# Substitutions in a nanobody against PilT

The target is the twitching motility protein PilT from Anaerofustis, possibly a single domain of it.

Target sequence: MVKIIGGAEGTGKTKRLIDLANNENKETKGLQVYIDSSLNHSREVMTQIRFINTSEFHIASSEMFFGFLCGLIAGNYDITKIYIDDILSIINAKHLETAIAFLDQLEAFTKEYECDITLTLGARDEDELNLLKKYEYQEA

Starting nanobody (VHH), numbered sequentially along the chain: EVQLVESGGGLVQPGRSLTLSCAASGFTVRNNLMGWYRQAPGKQRELVAAIFRELTEYADSVKGRFTISRDNAKNSIYLQMNSLRPEDTALYYCAAFVASLIEFYWGQGTQVTVSS

Structure prediction before any mutation:
Amino acid sequence: MVKIIGGAEGTGKTKRLIDLANNENKETKGLQVYIDSSLNHSREVMTQIRFINTSEFHIASSEMFFGFLCGLIAGNYDITKIYIDDILSIINAKHLETAIAFLDQLEAFTKEYECDITLTLGARDEDELNLLKKYEYQEA
Amino acid sequence: EVQLVESGGGLVQPGRSLTLSCAASGFTVRNNLMGWYRQAPGKQRELVAAIFRELTEYADSVKGRFTISRDNAKNSIYLQMNSLRPEDTALYYCAAFVASLIEFYWGQGTQVTVSS
């Protein structure tokens, strides 16, 4: 299942994702991975959660990020939870509507590999919020 | 031990071609995200091309001129660089994300210089 923490810039999406990851780690079986485009928050994530900085590899498209996720799961079957901060920045998407097909692809990924994804993204307006209604969505 | 060893760099004239090779050991190239990156003097390292199984991605500046490929039997990736330009001059790195180790690895780089 894909869960979305949404909201405008500065509404605490990253803090909420980190708090969720740290709290769920106490109860979760398997390995957890936290994916970000920077190291700014790496020290706030518990050491048991594996932190990955995508900017080191310059992943900048949805196709390559999906390939990265598939490779990650294929190389480590113990991964059961993935947290992704600021998905639009990671895939270099300027607008949410260009990323909806990718979010659908992630939903299918979670079912196929039995691996839950919680991610953050910013919606700019009500039209973008309406695109997200089909996912489990929480405002930050 | 994970190792990435690049080869094939050199000095070439504009408009010519080069093929870069990267031999990998300690993991299989088929099952891991791999790529070619470059860093020109005074610039940040940038993606040139990436490959995962049948998926490829190219920087806009090289699309149509460069081709990334993989040979699973030789556990290697390649970068075919055609129609080379002076602005392609850079240190070219092979890189991998080794999923089983959840770690990024980089080669030492091979220099490509395109000049008259």

Every structure and binding outcome here is computed, and none has been measured.

Step 1. Phe52Leu, in CDR2, scores above the starting design and becomes the reference, the best design so far, on which further substitutions are made. The phenylalanine lies against target Gly67, Cys70 and Gly71, while leucine keeps Gly67 and trades the others for Met64. The smaller aliphatic side chain may fit this helix surface more comfortably.

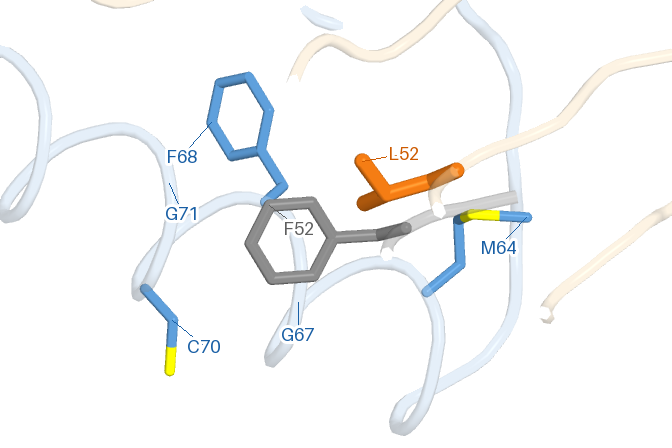
Phe52Leu beside target Met64, Gly67, Cys70 and Gly71, with the old side chain gray, the new one orange and target residues blue. Here and below, any dashes link polar atoms that lie close in one sampled model; the description keeps to bonds found in a majority of the models.

Step 2. Phe97Leu, in CDR3, is predicted to be very harmful and is dropped. In the reference, the ring sits among target Ile52, Phe57, Phe68 and Leu72. The variant cannot be placed reliably on the target, so its contacts are unknown, but leucine probably fills this hydrophobic patch too poorly.

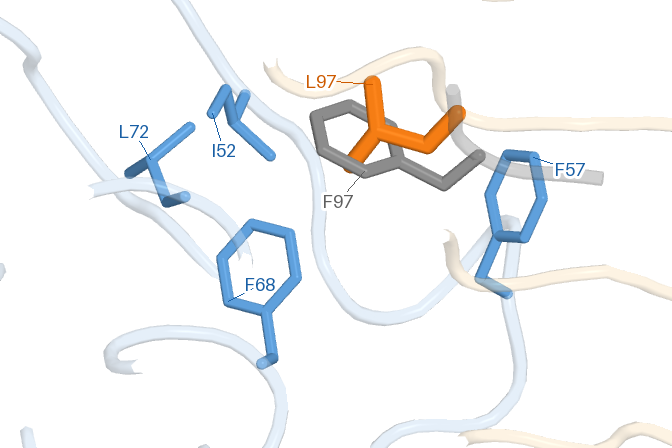
Phe97Leu with target Ile52, Phe57, Phe68 and Leu72.

Step 3. With Glu57Trp in CDR2, computed binding goes down, and the reference stands. The glutamate hydrogen-bonds to target Ser61 and the Ala60 backbone while resting on Met64. Tryptophan gives these up to lie against target His58, and some CDR3 contacts shift too. The new packing apparently cannot repay the lost hydrogen bonds.

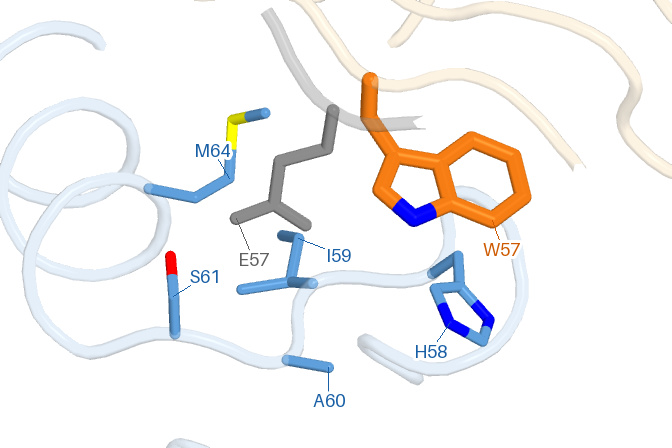
Glu57Trp near target His58, Ala60, Ser61 and Met64.

Step 4. Phe104Val, in CDR3, scores about level with the reference and is not adopted. Both side chains touch target Phe57, and valine exchanges target Ile52 for Glu56. An aromatic ring seems dispensable here.

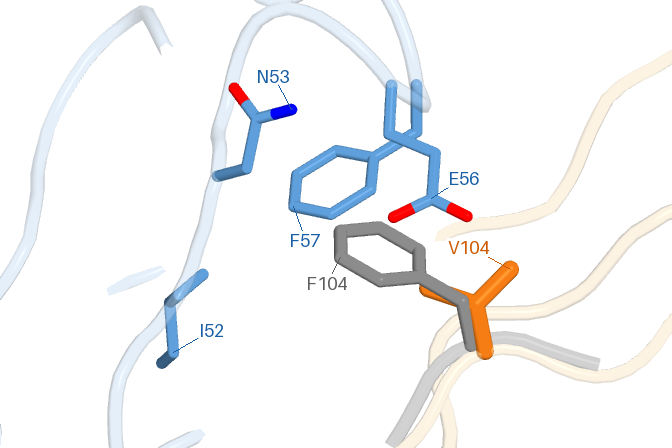
Phe104Val with target Ile52, Glu56 and Phe57.

Step 5. Thr56Ile, in CDR2, is predicted to be harmless but brings no gain, so threonine stays. Either residue only grazes target Met64, which likely leaves the added hydrophobic surface with little to bury against.

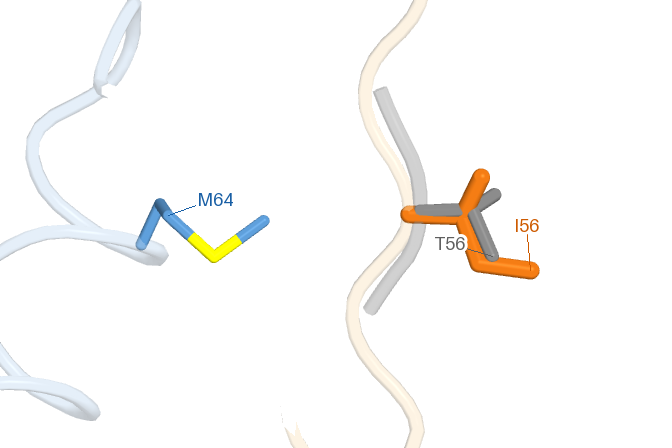
Thr56Ile beside target Met64.

Step 6. Ile102Trp, in CDR3, scores below the reference and is discarded. Isoleucine nestles against target Arg50, Ile52, Leu72 and Asn76, and its backbone hydrogen-bonds to Arg50. Tryptophan keeps these neighbours and adds target Val33, but binder positions 101 and 102 both lose their backbone bonds to Arg50, and binder Tyr37 and Phe97 lose some packing. The bulky ring may push the loop out of place.

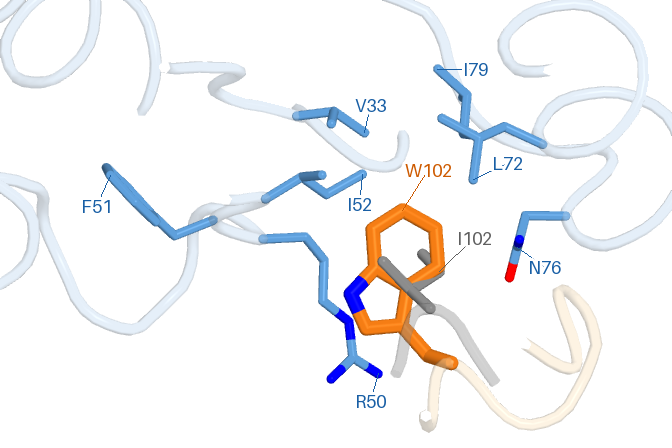
Ile102Trp among target Val33, Arg50, Ile52, Leu72 and Asn76.

Step 7. Glu57Tyr sends computed binding sharply down, and glutamate is retained. Tyrosine only brushes target Ser61 and Met64, with no hydrogen bond to Ala60 or Ser61, and binder Ile102 loses touch with target Asn76. The missing polar contacts are again a likely cause, though they do not explain why the loss is so large.

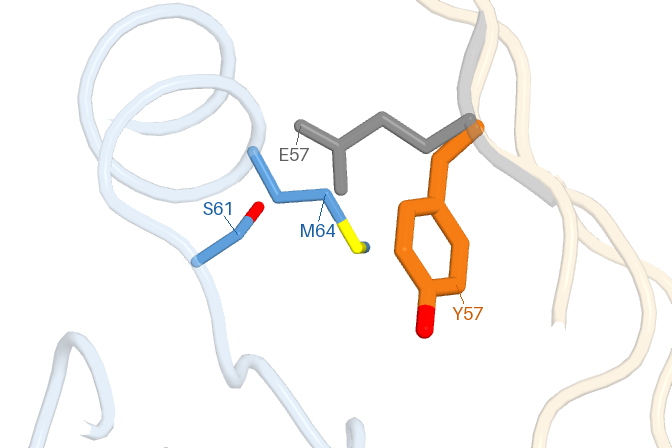
Glu57Tyr near target Ser61 and Met64, with the old binder superimposed on the new pose.

Step 8. Ala95Ile, at the base of CDR3, leaves computed binding about where it was and is not carried forward. Both residues contact target Phe57. Nearby, binder Leu33 gains target Phe68 while binder Phe97 loses Phe57, suggesting that the extra bulk merely redistributes the packing.

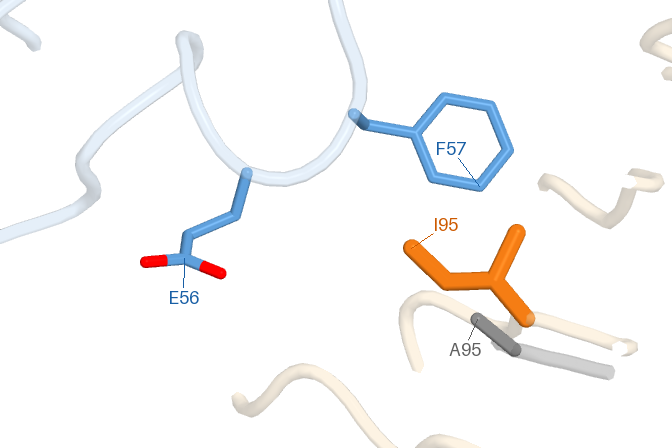
Ala95Ile with target Glu56 and Phe57.

Step 9. Ile102Glu scores far below the reference and is rejected. The prediction gives no trustworthy complex to inspect. Although target Arg50 could offer a charge partner, isoleucine also lies against target Ile52 and Leu72, where burying a carboxylate is probably costly.

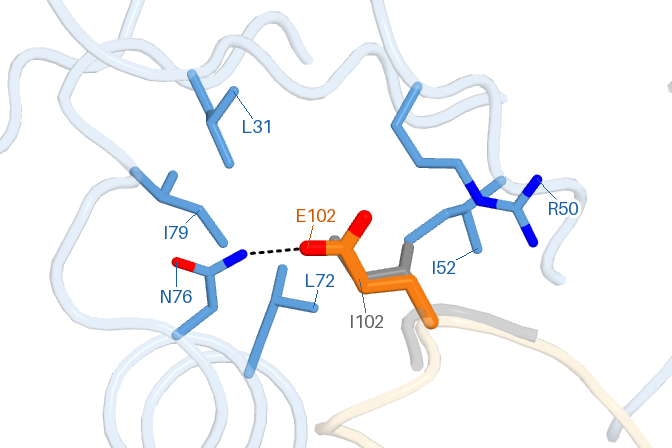
Ile102Glu with target Arg50, Ile52, Leu72 and Asn76.

Step 10. Phe97Ile is predicted to be severely harmful, so phenylalanine remains. As with leucine, no dependable binding arrangement emerges. The two results suggest that hydrophobicity alone is insufficient, and that the patch around target Phe57 and Phe68 needs the size or flat shape of a ring.

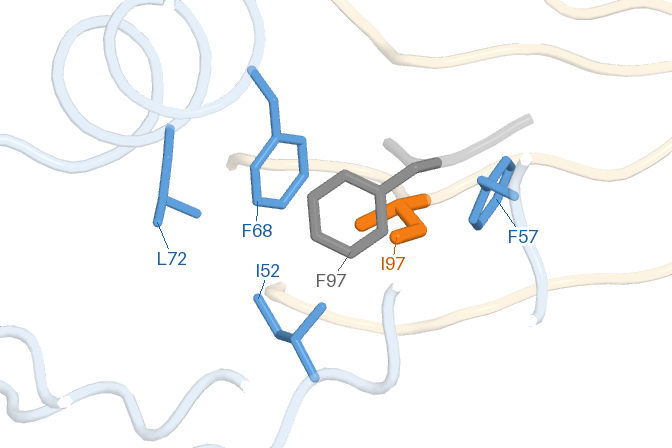
Phe97Ile with target Ile52, Phe57, Phe68 and Leu72.

Step 11. Leu101Gln, in CDR3, scores much like the reference, which is kept. Before and after, this position reaches target Arg50 through a hydrogen bond from its own backbone, which plausibly explains why the side chain matters little.

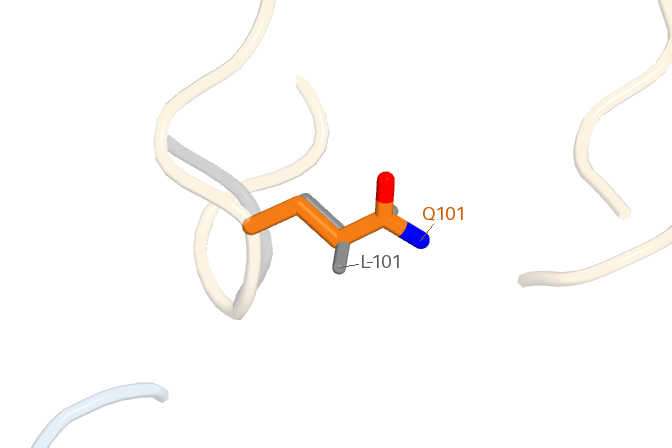
Leu101Gln, with no target residue near enough to draw.

Step 12. Phe104Thr is predicted to be harmless, without displacing the reference. Threonine loses target Ile52 but keeps Phe57, and both touches and hydrogen-bonds to Glu56. Binder Leu33 also picks up target Phe68. These gains may roughly offset the loss of the ring.

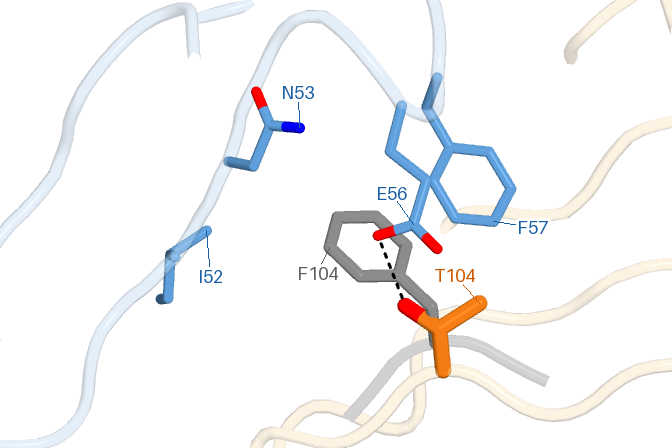
Phe104Thr beside target Ile52, Glu56 and Phe57.

Step 13. Glu57Gly is predicted to be harmful and is set aside. Glycine loses the hydrogen bonds to target Ala60 and Ser61 and scarcely reaches Met64. Binder Leu52 and Leu55 also come away from that methionine, although binder Ala50 now meets it. Since small and large replacements both fall short, glutamate's hydrogen bonding probably matters more than its size.

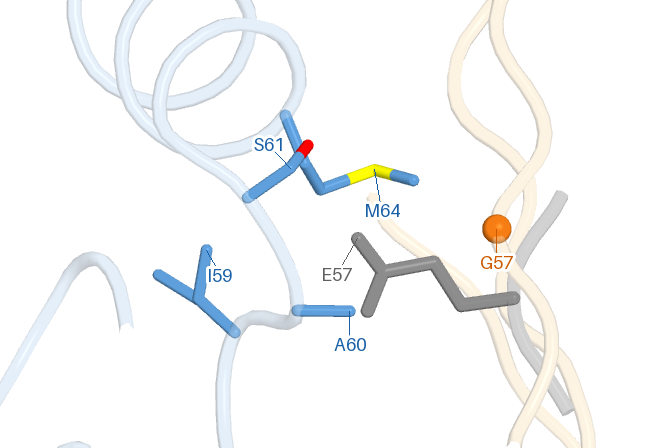
Glu57Gly near target Ala60, Ser61 and Met64.

Step 14. With Ala99Phe in CDR3, computed binding goes up strongly, and this design, which also carries Leu52, becomes the reference. Alanine offers only a backbone hydrogen bond to target Asn76. Phenylalanine keeps it and spreads over target Phe68, Gly71 and Leu72, where the glycine's lack of a side chain likely leaves room for a ring. Elsewhere, binder Leu33 trades target Ile59 for Phe68, and binder Glu57 adds a hydrogen bond to the target Ser61 backbone.

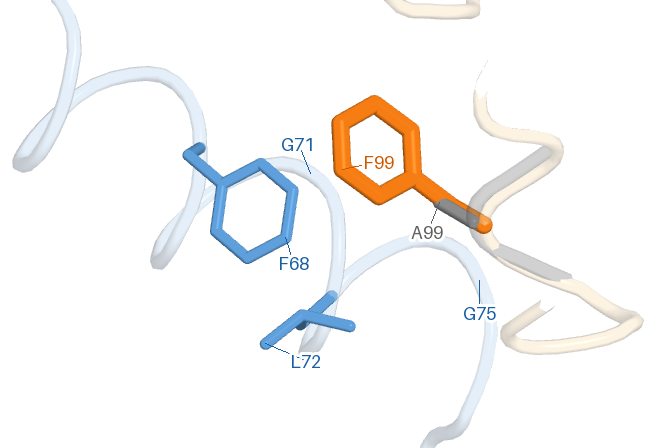
Ala99Phe with target Phe68, Gly71, Leu72 and Gly75.

Step 15. Phe99Val scores far below the new reference and is dropped. Valine retains target Gly71, Leu72 and the backbone bond to Asn76, but does not reach Phe68. Binder Leu33 also loses Phe68, and binder Phe97 loses Leu72. Despite new contacts from binder Tyr37 and Leu52, valine seems too short to complete the hydrophobic cluster.

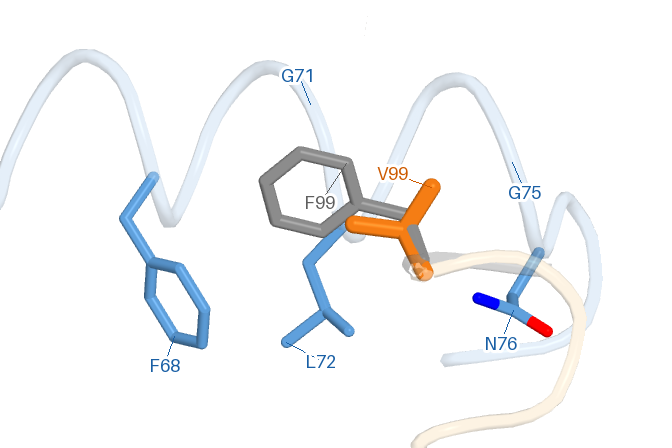
Phe99Val beside target Phe68, Gly71, Leu72 and Asn76.

Step 16. Phe99Gly takes computed binding steeply down, and Phe99 stays. Glycine merely skims target Gly71, Leu72, Gly75 and Asn76, losing both the ring's packing and the backbone hydrogen bond. The helix face is presumably left uncovered, and the loop may be more flexible.

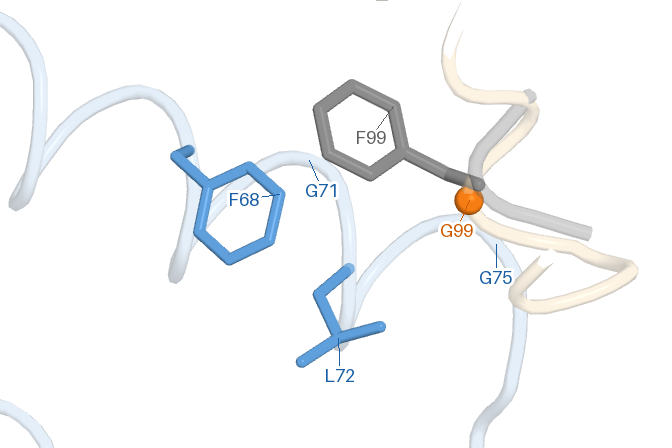
Phe99Gly with target Phe68, Gly71, Leu72 and Gly75.

Step 17. Leu101Arg makes little difference to computed binding, so leucine is kept. The backbone hydrogen bond to target Arg50 persists and no contact is added. Even a positive charge is tolerated, as expected if this side chain faces solvent.

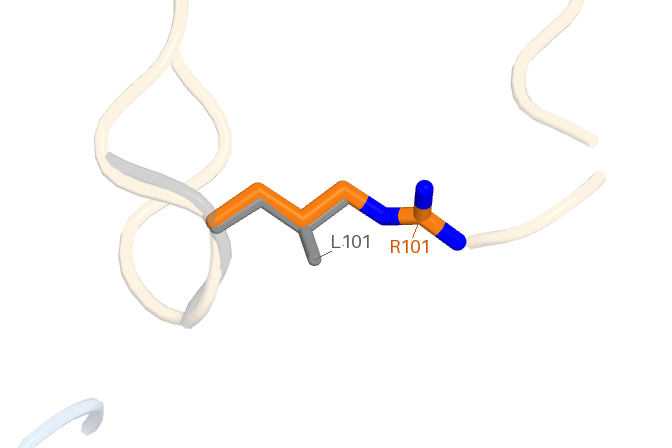
Leu101Arg, with no target residue within drawing range.

Step 18. Ile102Gln is predicted to be harmful and is not adopted. Glutamine stays against target Arg50 and gains a backbone bond to it, but loses target Ile52 and Asn76. Binder Glu103 forms a salt bridge with Arg50, while binder Phe99 and Leu101 lose their backbone bonds to the target. The new polar contacts apparently cannot replace isoleucine's packing and its support of the loop.

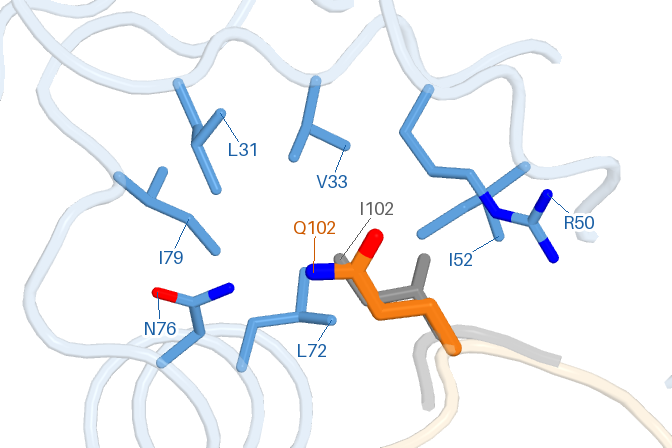
Ile102Gln among target Arg50, Ile52, Leu72 and Asn76.

The best design overall is that of step 14, with Phe52Leu and Ala99Phe. It scores far above the start, and its interface is predicted with confidence.

Final sequence: EVQLVESGGGLVQPGRSLTLSCAASGFTVRNNLMGWYRQAPGKQRELVAAILRELTEYADSVKGRFTISRDNAKNSIYLQMNSLRPEDTALYYCAAFVFSLIEFYWGQGTQVTVSS

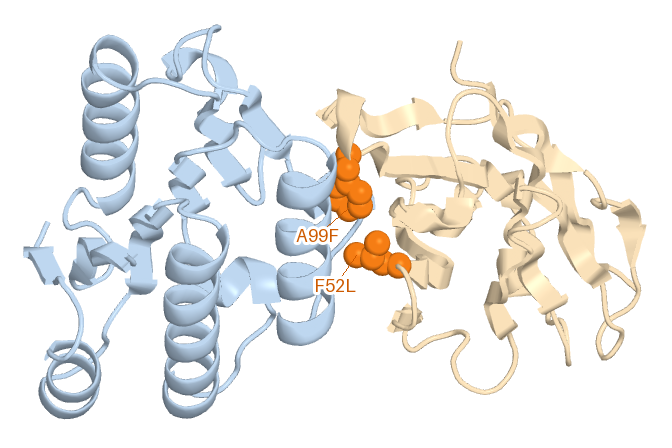
The whole final complex, with the target pale blue, the binder pale orange and the Phe52Leu and Ala99Phe side chains as orange spheres.

For this target, the predictions favor a CDR3 that covers the hydrophobic surface formed by target Ile52, Phe57, Phe68, Gly71 and Leu72. Phenylalanine is preferred at binder positions 97 and 99, and a medium-sized hydrophobic residue, isoleucine, at 102, with the loop's backbone hydrogen-bonded to target Arg50 and Asn76. In CDR2, they favor leucine over phenylalanine at 52, against target Met64 and Gly67, and glutamate at 57 to bond with target Ala60 and Ser61. Binder Leu33 and Tyr37 also lie on target Phe57, but their importance is untested.

Binder positions 56, 95, 101 and 104 accept the individual substitutions tried with little change in predicted binding, making them the likeliest places to adjust other properties. The predictions argue against smaller, non-aromatic residues at 97 or 99, against bulky, polar or acidic residues at 102, and against giving up the hydrogen bonds of Glu57.